Shaping a minibinder against a DUF1569 protein

A phenylalanine stands in the middle of a loop on the target, flanked by methionine, leucine, alanine and proline. This nonpolar stretch, a nearby helix and several charged side chains form the site for a 92-residue minibinder. The target is a DUF1569 domain-containing protein from Bacteroidota, possibly just one domain of it. All structures and outcomes here come from computation, and none from experiment.

Target sequence: MIKTILDPKLRDETIQRVQQLKSNLIPIWGTMNAYQMLKHCRLFEAWIHGIGEWDYSSSRSTPLQAAEALANITSDDTPLMLFAPSSEILIVTDTEGDFETEKNTWIDYLKRYKSYSNPAFVHDFFGKMTKEQIGILAYKHTDHHLRQFGV

Starting binder sequence: RRLLRRYERLLEELQLAFERLLEEYRRKKRRIKRRYRDRGDGSDGDGNDDPDPLYRPALDRLFSVFIDKWIEFQKEYRRLYREAERERRRRR

In silico complex, binder last:
Amino acid sequence: MIKTILDPKLRDETIQRVQQLKSNLIPIWGTMNAYQMLKHCRLFEAWIHGIGEWDYSSSRSTPLQAAEALANITSDDTPLMLFAPSSEILIVTDTEGDFETEKNTWIDYLKRYKSYSNPAFVHDFFGKMTKEQIGILAYKHTDHHLRQFGV
Amino acid sequence: RRLLRRYERLLEELQLAFERLLEEYRRKKRRIKRRYRDRGDGSDGDGNDDPDPLYRPALDRLFSVFIDKWIEFQKEYRRLYREAERERRRRR
Repeated sequence: MIKTILDPKLRDETIQRVQQLKSNLIPIWGTMNAYQMLKHCRLFEAWIHGIGEWDYSSSRSTPLQAAEALANITSDDTPLMLFAPSSEILIVTDTEGDFETEKNTWIDYLKRYKSYSNPAFVHDFFGKMTKEQIGILAYKHTDHHLRQFGV
Repeated sequence: RRLLRRYERLLEELQLAFERLLEEYRRKKRRIKRRYRDRGDGSDGDGNDDPDPLYRPALDRLFSVFIDKWIEFQKEYRRLYREAERERRRRR
């Protein structure tokens, strides 16, 4: 069974992992500090849920690139390899901010997978995705960054 | 078992190789920005600023090459990861 954030048990476990994050944690890999990772993940979820103003019309891939990559990442529980291509709109340059507010907002957005609906969403790299594919991607993205910080 | 350690080592080597590729991509991206940067700054991200007409095509070409490489690396990562998982299950 492929892990998905749509599974309420796995979602609750993921939220518990997020709750363990502290501002002084050091990443095991990559260059983001804990605040930057929280904000990046909050922005990712806002983008997927359609919270705020998002432009879904841009594409960074050809249809063949998108289809091949999407099939690969949604076929099993293989984690995302480091540094998956991400939209530049999700890049965080702030080095500090309100850690607890970002964490709590991210948790709120994760809870919203209970009733996920954003039919307008189009991933700028993977293209149009089913709800099930979104659930798999969101789990893998969240799990990737939590492992990055040892939680 | 030596086979599992081999797969784990290969996974690590693949990730390190990709990190070098990513840093190369970042360097080339910075070079393109320096060569073609203009006074418009693209502040809203929709690309309606008045940039050098070669800037966007150069960035698009660079990104397309990078994405093809990412796809190849992710496919190999998945293959090795599955082999390592099969080996771990045998040892259970």

The binder's first helix lies against target M81, L82 and F83. Its second runs from target R60, past Q65, E68 and A69, to D76, T78 and P79. Each design makes substitutions in the current lead, the best binder so far, which at the outset is the starting sequence.

Does the Q15D and Y81W variant bind the target more tightly than the current lead? Prediction: yes, it binds more tightly. In the first helix, Q15 only rests against target L82, whereas the shorter D15 hydrogen-bonds to the L82 backbone and also touches F83. In the second helix, the broader ring of W81 keeps the tyrosine's contacts with target T78 and P79 and extends to D77. Binder Q74 and Y77 pick up contacts with P79 too. Either substitution could account for the gain, and both are carried forward.

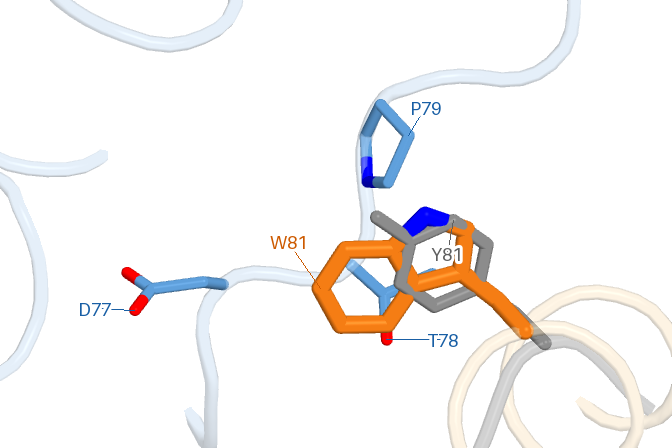
Y81W beside target D77, T78 and P79, with the old side chain in gray, the new one in orange and target residues in blue. Throughout, dashed lines are the polar contacts of just the one model drawn; the text follows the consensus of the predictions, so the two can differ.

Do E19A and Y25K together weaken or strengthen the association? Prediction: they weaken it greatly, and the binder has no reliable placement on the target. In the lead's first helix, E19 lies against target F83 and Y25 just grazes target R60. Alanine removes most of one side chain, and lysine may bring a positive charge near the arginine, but this design cannot apportion the blame. The lead stays.

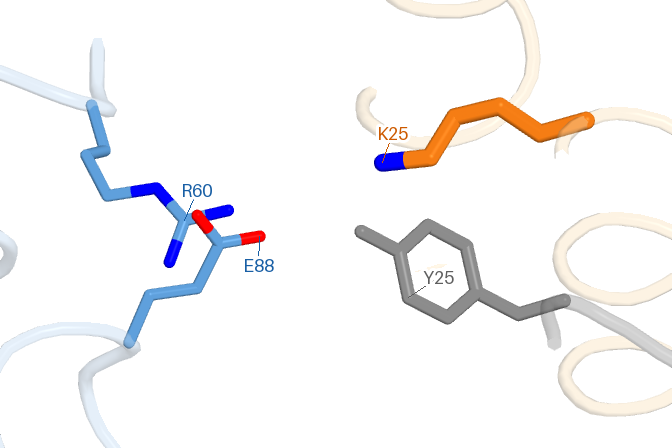
Y25K near target R60 and E88, with the variant laid onto the earlier design's pose.

Is R78Y an improvement over the current lead? Prediction: no, it is a step backward. R78, in the second helix, lies against target D76 and T78 and forms a salt bridge with D76. Tyrosine keeps T78, touches N72 and I73, and hydrogen-bonds to K140 and the N72 backbone. However, the salt bridge disappears, and binder Q74 trades its bonds to the target's P79 and M81 backbone for one to N72. The new contacts apparently do not repay these losses, so R78 is kept.

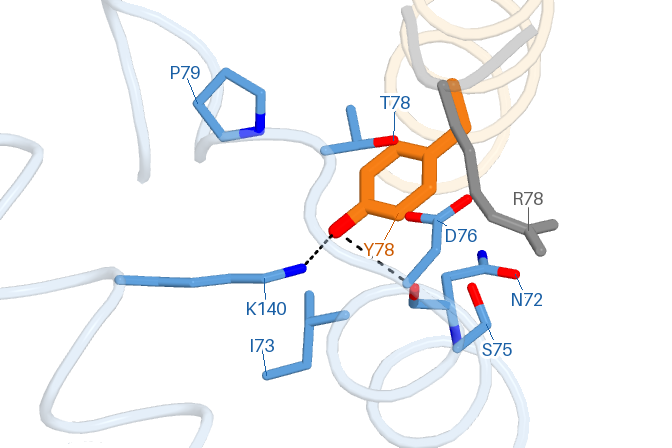
R78Y among target N72, I73, S75, D76, T78, P79 and K140.

Does Q74M cost us anything in binding? Prediction: no, it gains binding. Glutamine at this second-helix position hydrogen-bonds to the backbone of target P79 and M81. Methionine gives up those bonds and settles against A69, N72 and I73 on the target's helix, while binder L22 gains a contact with target P85. A flexible, nonpolar side chain probably suits this partly greasy spot better than an amide, which must shed water to enter. This design becomes the lead.

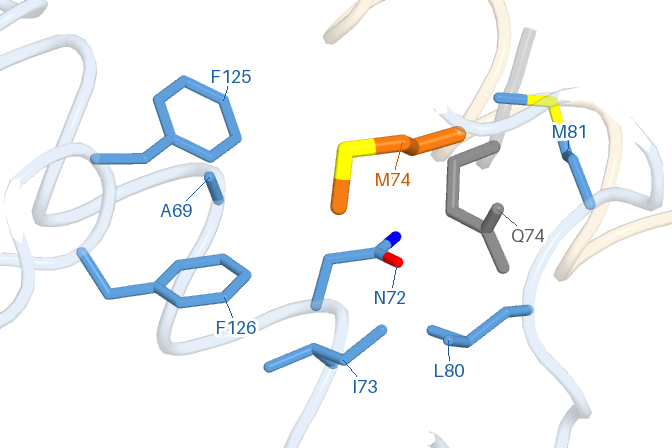
Q74M among target A69, N72, I73, L80, M81, F125 and F126.

Does the W70F variant bind more tightly than the current lead? Prediction: no, binding is essentially unchanged. W70, in the second helix, sits against target P85 and F125. Phenylalanine keeps both and adds M81, suggesting that either aromatic ring can cover this nonpolar patch. The lead retains W70.

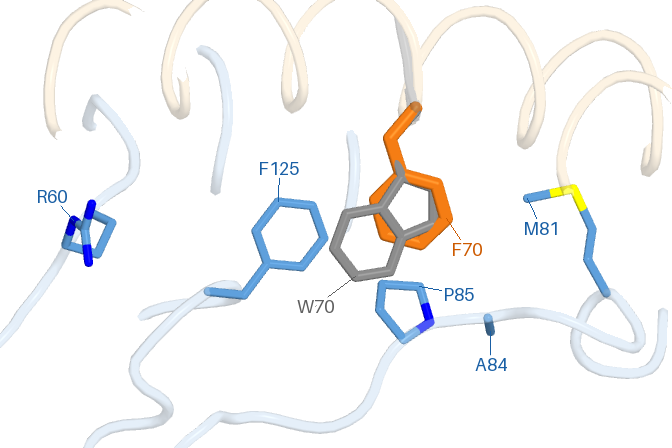
W70F near target R60, M81, A84, P85 and F125.

Do D15E and S43R weaken or strengthen the association? Prediction: they weaken it. E15 still touches target L82 but loses the aspartate's backbone hydrogen bond and its contact with F83, and binder L22 slips off target P85. Position 43, in the binder's loop, makes no lasting target contact as serine or arginine. The likelier cause is therefore glutamate's extra carbon misplacing the carboxylate, although the two substitutions are not tested apart. Neither is kept.

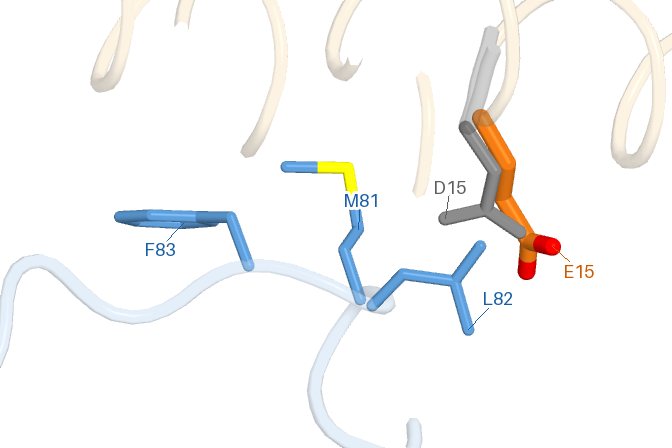
D15E beside target M81, L82 and F83.

Is I67F an improvement over the current lead? Prediction: yes, an improvement. I67, in the second helix, touches target Q65 and F125. Phenylalanine keeps these and reaches S61 and A69, and binder F63 now meets target F125 as well. Binder L22, I71 and M74 each give up a contact, but the larger ring seems to fill the space well enough to outweigh that. F67 joins the lead.

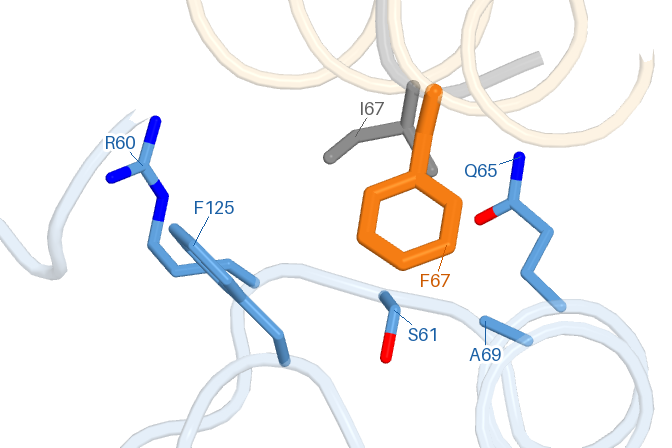
I67F among target R60, S61, Q65, A69 and F125.

Do I71F and F73I, both in the second helix, cost us anything? Prediction: yes, a great deal of binding is lost. F71 adds target A69 and N72 to the isoleucine's contacts with Q65 and E68, and position 73 touches target M81 before and after. Nearby, binder S64 loses its hydrogen bonds to target Q65, and binder F67 leaves S61 for P63 and A66. The extra bulk at 71 may shift the helix, or the smaller residue at 73 may cover M81 less well. Both are dropped.

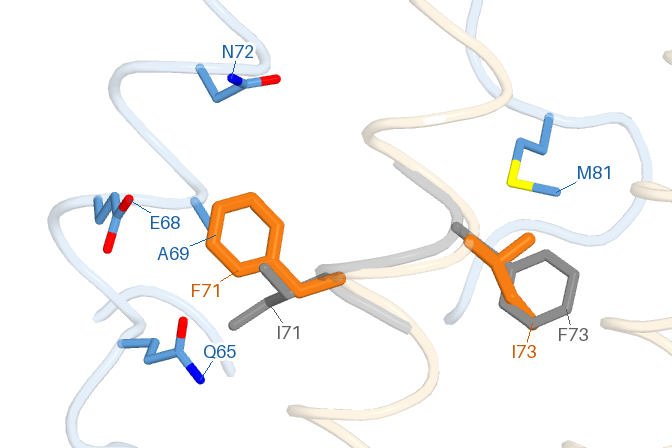
I71F and F73I with target Q65, E68, A69, N72 and M81.

Does the L59D and A84L variant bind more tightly than the current lead? Prediction: no, binding stays about the same. Neither second-helix position holds a steady target contact in the lead, and binder L84 makes none either. D59 forms a salt bridge with target R60 but also sits near the negative target E88, while binder K29 ends up close to the positive R60. Attraction and repulsion may cancel, and the lead stands.

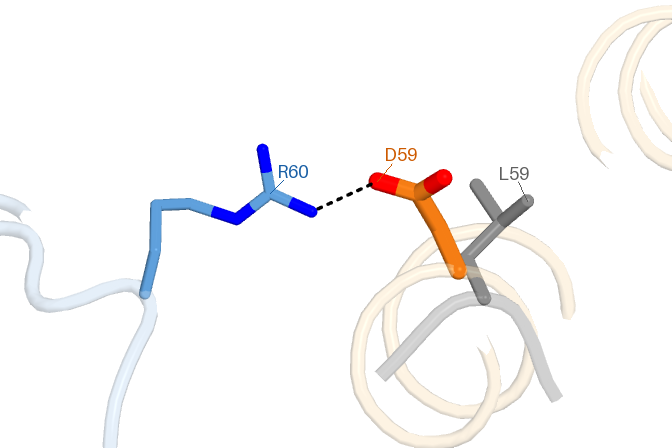
L59D beside target R60.

Does Y25N weaken or strengthen the association? Prediction: it weakens it severely, leaving no dependable pose. The tyrosine's faint contact with target R60 does not explain so large an effect. Because the design containing Y25K also loses its pose, the ring may support the binder's own helices or the edge of the interface in a way that neither replacement can. Y25 stays.

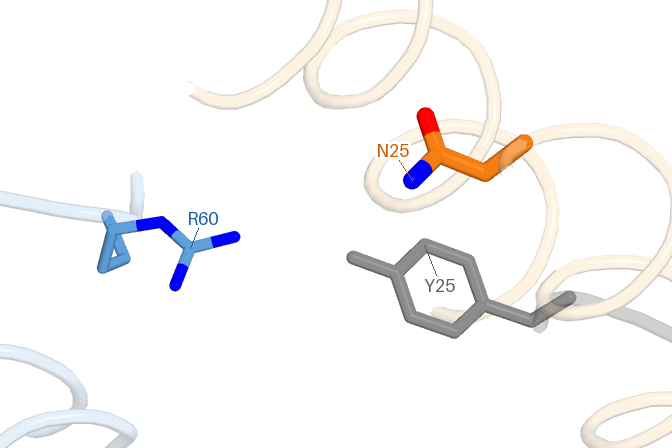
Y25N near target R60, with the variant laid onto the earlier design's pose.

Is the I71K and R78L variant an improvement over the current lead? Prediction: no, it is a long step backward, with no trustworthy arrangement of the complex. Lysine replaces a compact nonpolar residue that rests on target Q65 and E68, and leucine cannot form the arginine's salt bridge with target D76. The second change echoes R78Y, but either could be responsible here. Neither is carried forward.

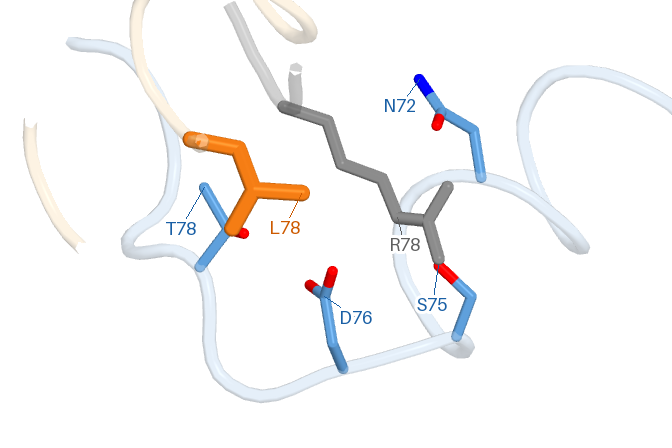
R78L near target N72, S75, D76 and T78.

Does S64H cost us anything in binding? Prediction: no cost; binding holds. S64, in the second helix, hydrogen-bonds to target Q65 through both backbone and side chain. Histidine keeps the backbone bond, swaps the other for one to the backbone of target R60, and touches S61 and T62. The trade looks even, so the lead keeps serine.

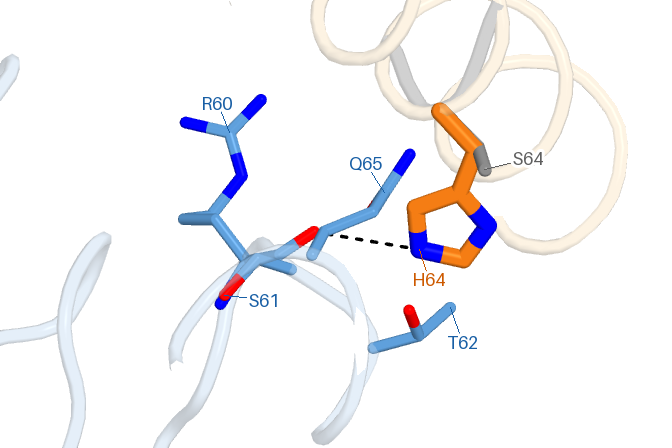
S64H beside target R60, S61, T62 and Q65.

Does the E19K variant bind more tightly than the current lead? Prediction: no, binding is essentially unchanged. Lysine lies against target F83 just as glutamate does, which suggests that the carbon stem of the side chain matters more than its charge. Binder E72 is no longer close to the like-charged target E68, with no evident benefit. E19 remains.

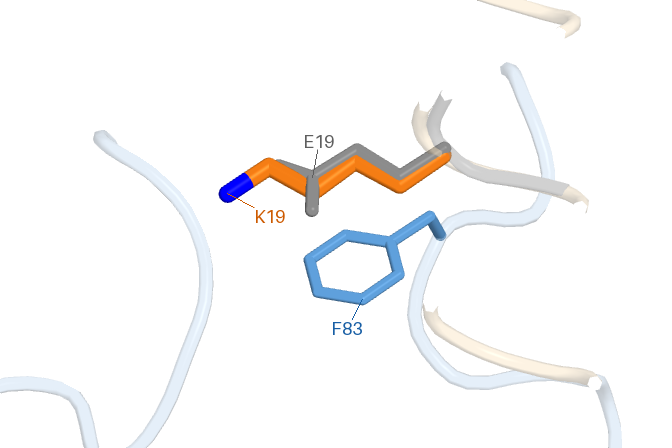
E19K beside target F83.

Does F18W weaken or strengthen the association? Prediction: it does neither. F18, in the first helix, covers target M81, F83 and P85. Tryptophan keeps M81 and F83 and hydrogen-bonds to the F83 backbone, but lets go of P85. Binder W70 and I71 gain contacts while D15 loses target F83. The gains and losses seem to balance, and F18 stays.

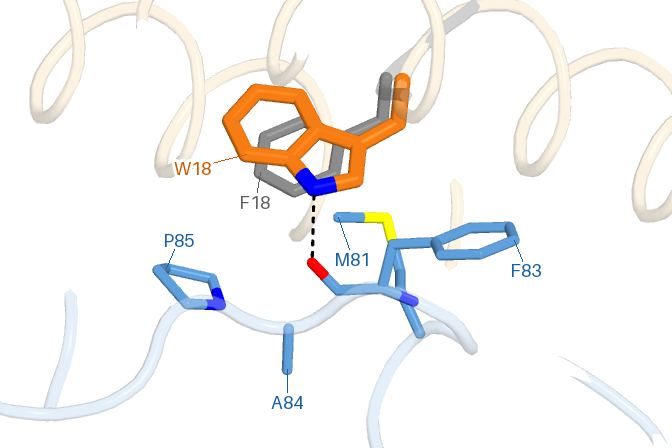
F18W against target M81, F83, A84 and P85.

Is the combination of S64H and W70F an improvement over the current lead? Prediction: no, it is on par. H64 again exchanges serine's side-chain bond to target Q65 for one to the R60 backbone, and it touches T62. F70 keeps target P85 and gains M81, this time losing F125. Substitutions that are neutral separately prove neutral together, and the lead is unchanged.

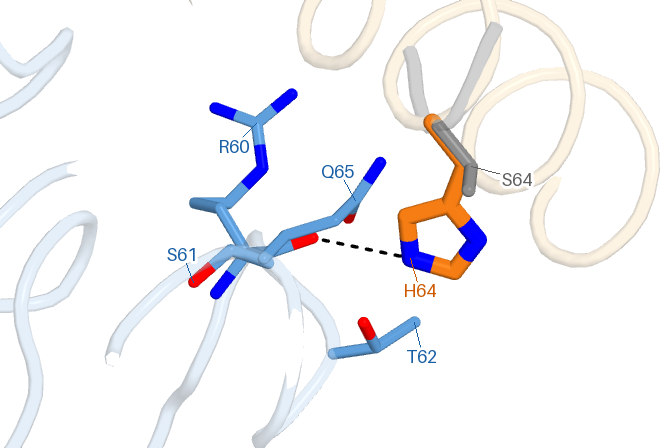
S64H, from the paired design, beside target R60, S61, T62 and Q65.

Does D49P cost us anything in binding? Prediction: no, binding holds. Position 49 lies in the binder's loop and has no persistent target contact with either residue. Proline can stiffen a loop, but the only contact gained is between binder M74 and target N72, to no clear effect. The substitution is not kept.

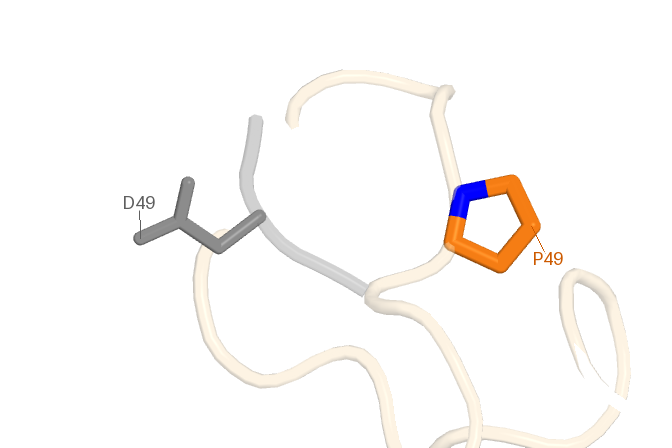
D49P, with the old binder laid onto the new pose and no target residue close enough to be drawn.

Does the L14V variant bind more tightly than the current lead? Prediction: no, binding is much the same. L14, in the first helix, makes no regular target contact, and valine only brushes target M81. Binder M74 regains target I73, but these shifts appear too small to matter. The lead keeps L14.

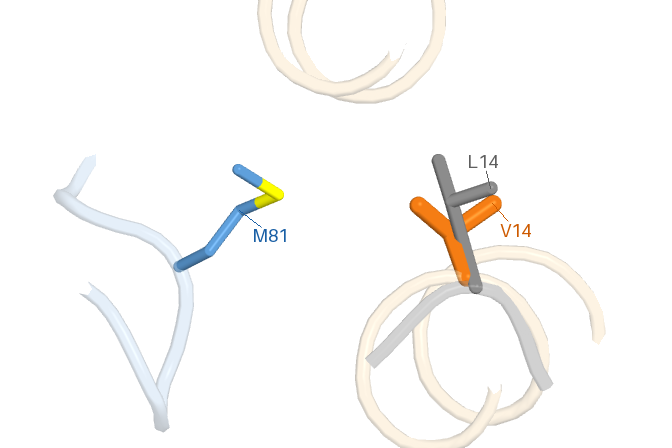
L14V near target M81.

The best design overall carries Q15D, I67F, Q74M and Y81W, and is predicted to bind far better than the starting binder, with a confidently modelled interface.

Final binder sequence: RRLLRRYERLLEELDLAFERLLEEYRRKKRRIKRRYRDRGDGSDGDGNDDPDPLYRPALDRLFSVFFDKWIEFMKEYRRLWREAERERRRRR

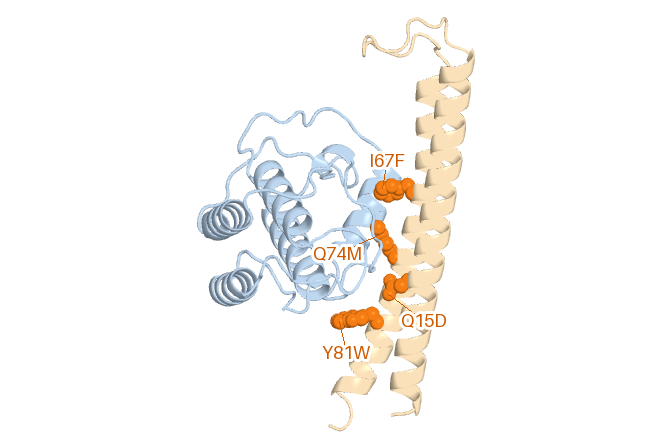
The whole final complex, with the target in pale blue, the binder in pale orange and the side chains that differ from the start as orange spheres.

For this target, the predictions favor a nonpolar center with well-placed polar contacts around it. Binder position 67 does better with phenylalanine, against target A69 and F125, and position 74 with methionine, against the target's helix. Either phenylalanine or tryptophan serves at binder 18 and 70, over target M81, F83, P85 and F125, and binder 19 accepts a long side chain of either charge against F83. Aspartate at binder 15, bonded to the target's L82 backbone, and tryptophan at binder 81, over target D77 to P79, are favored as a pair. Binder 64 accepts serine or histidine as a hydrogen-bonding partner.

The predictions also favor keeping binder R78 for its salt bridge with target D76, and Y25 despite its scant contact. Binder K29, K75 and R82 pair with target E88, E68 and D76, though none is varied here. Avoid lengthening binder D15 or replacing I71 and F73, bearing in mind that those warnings come from paired substitutions. Added contacts alone do not ensure better predicted binding, least of all when they displace an existing salt bridge or hydrogen bond.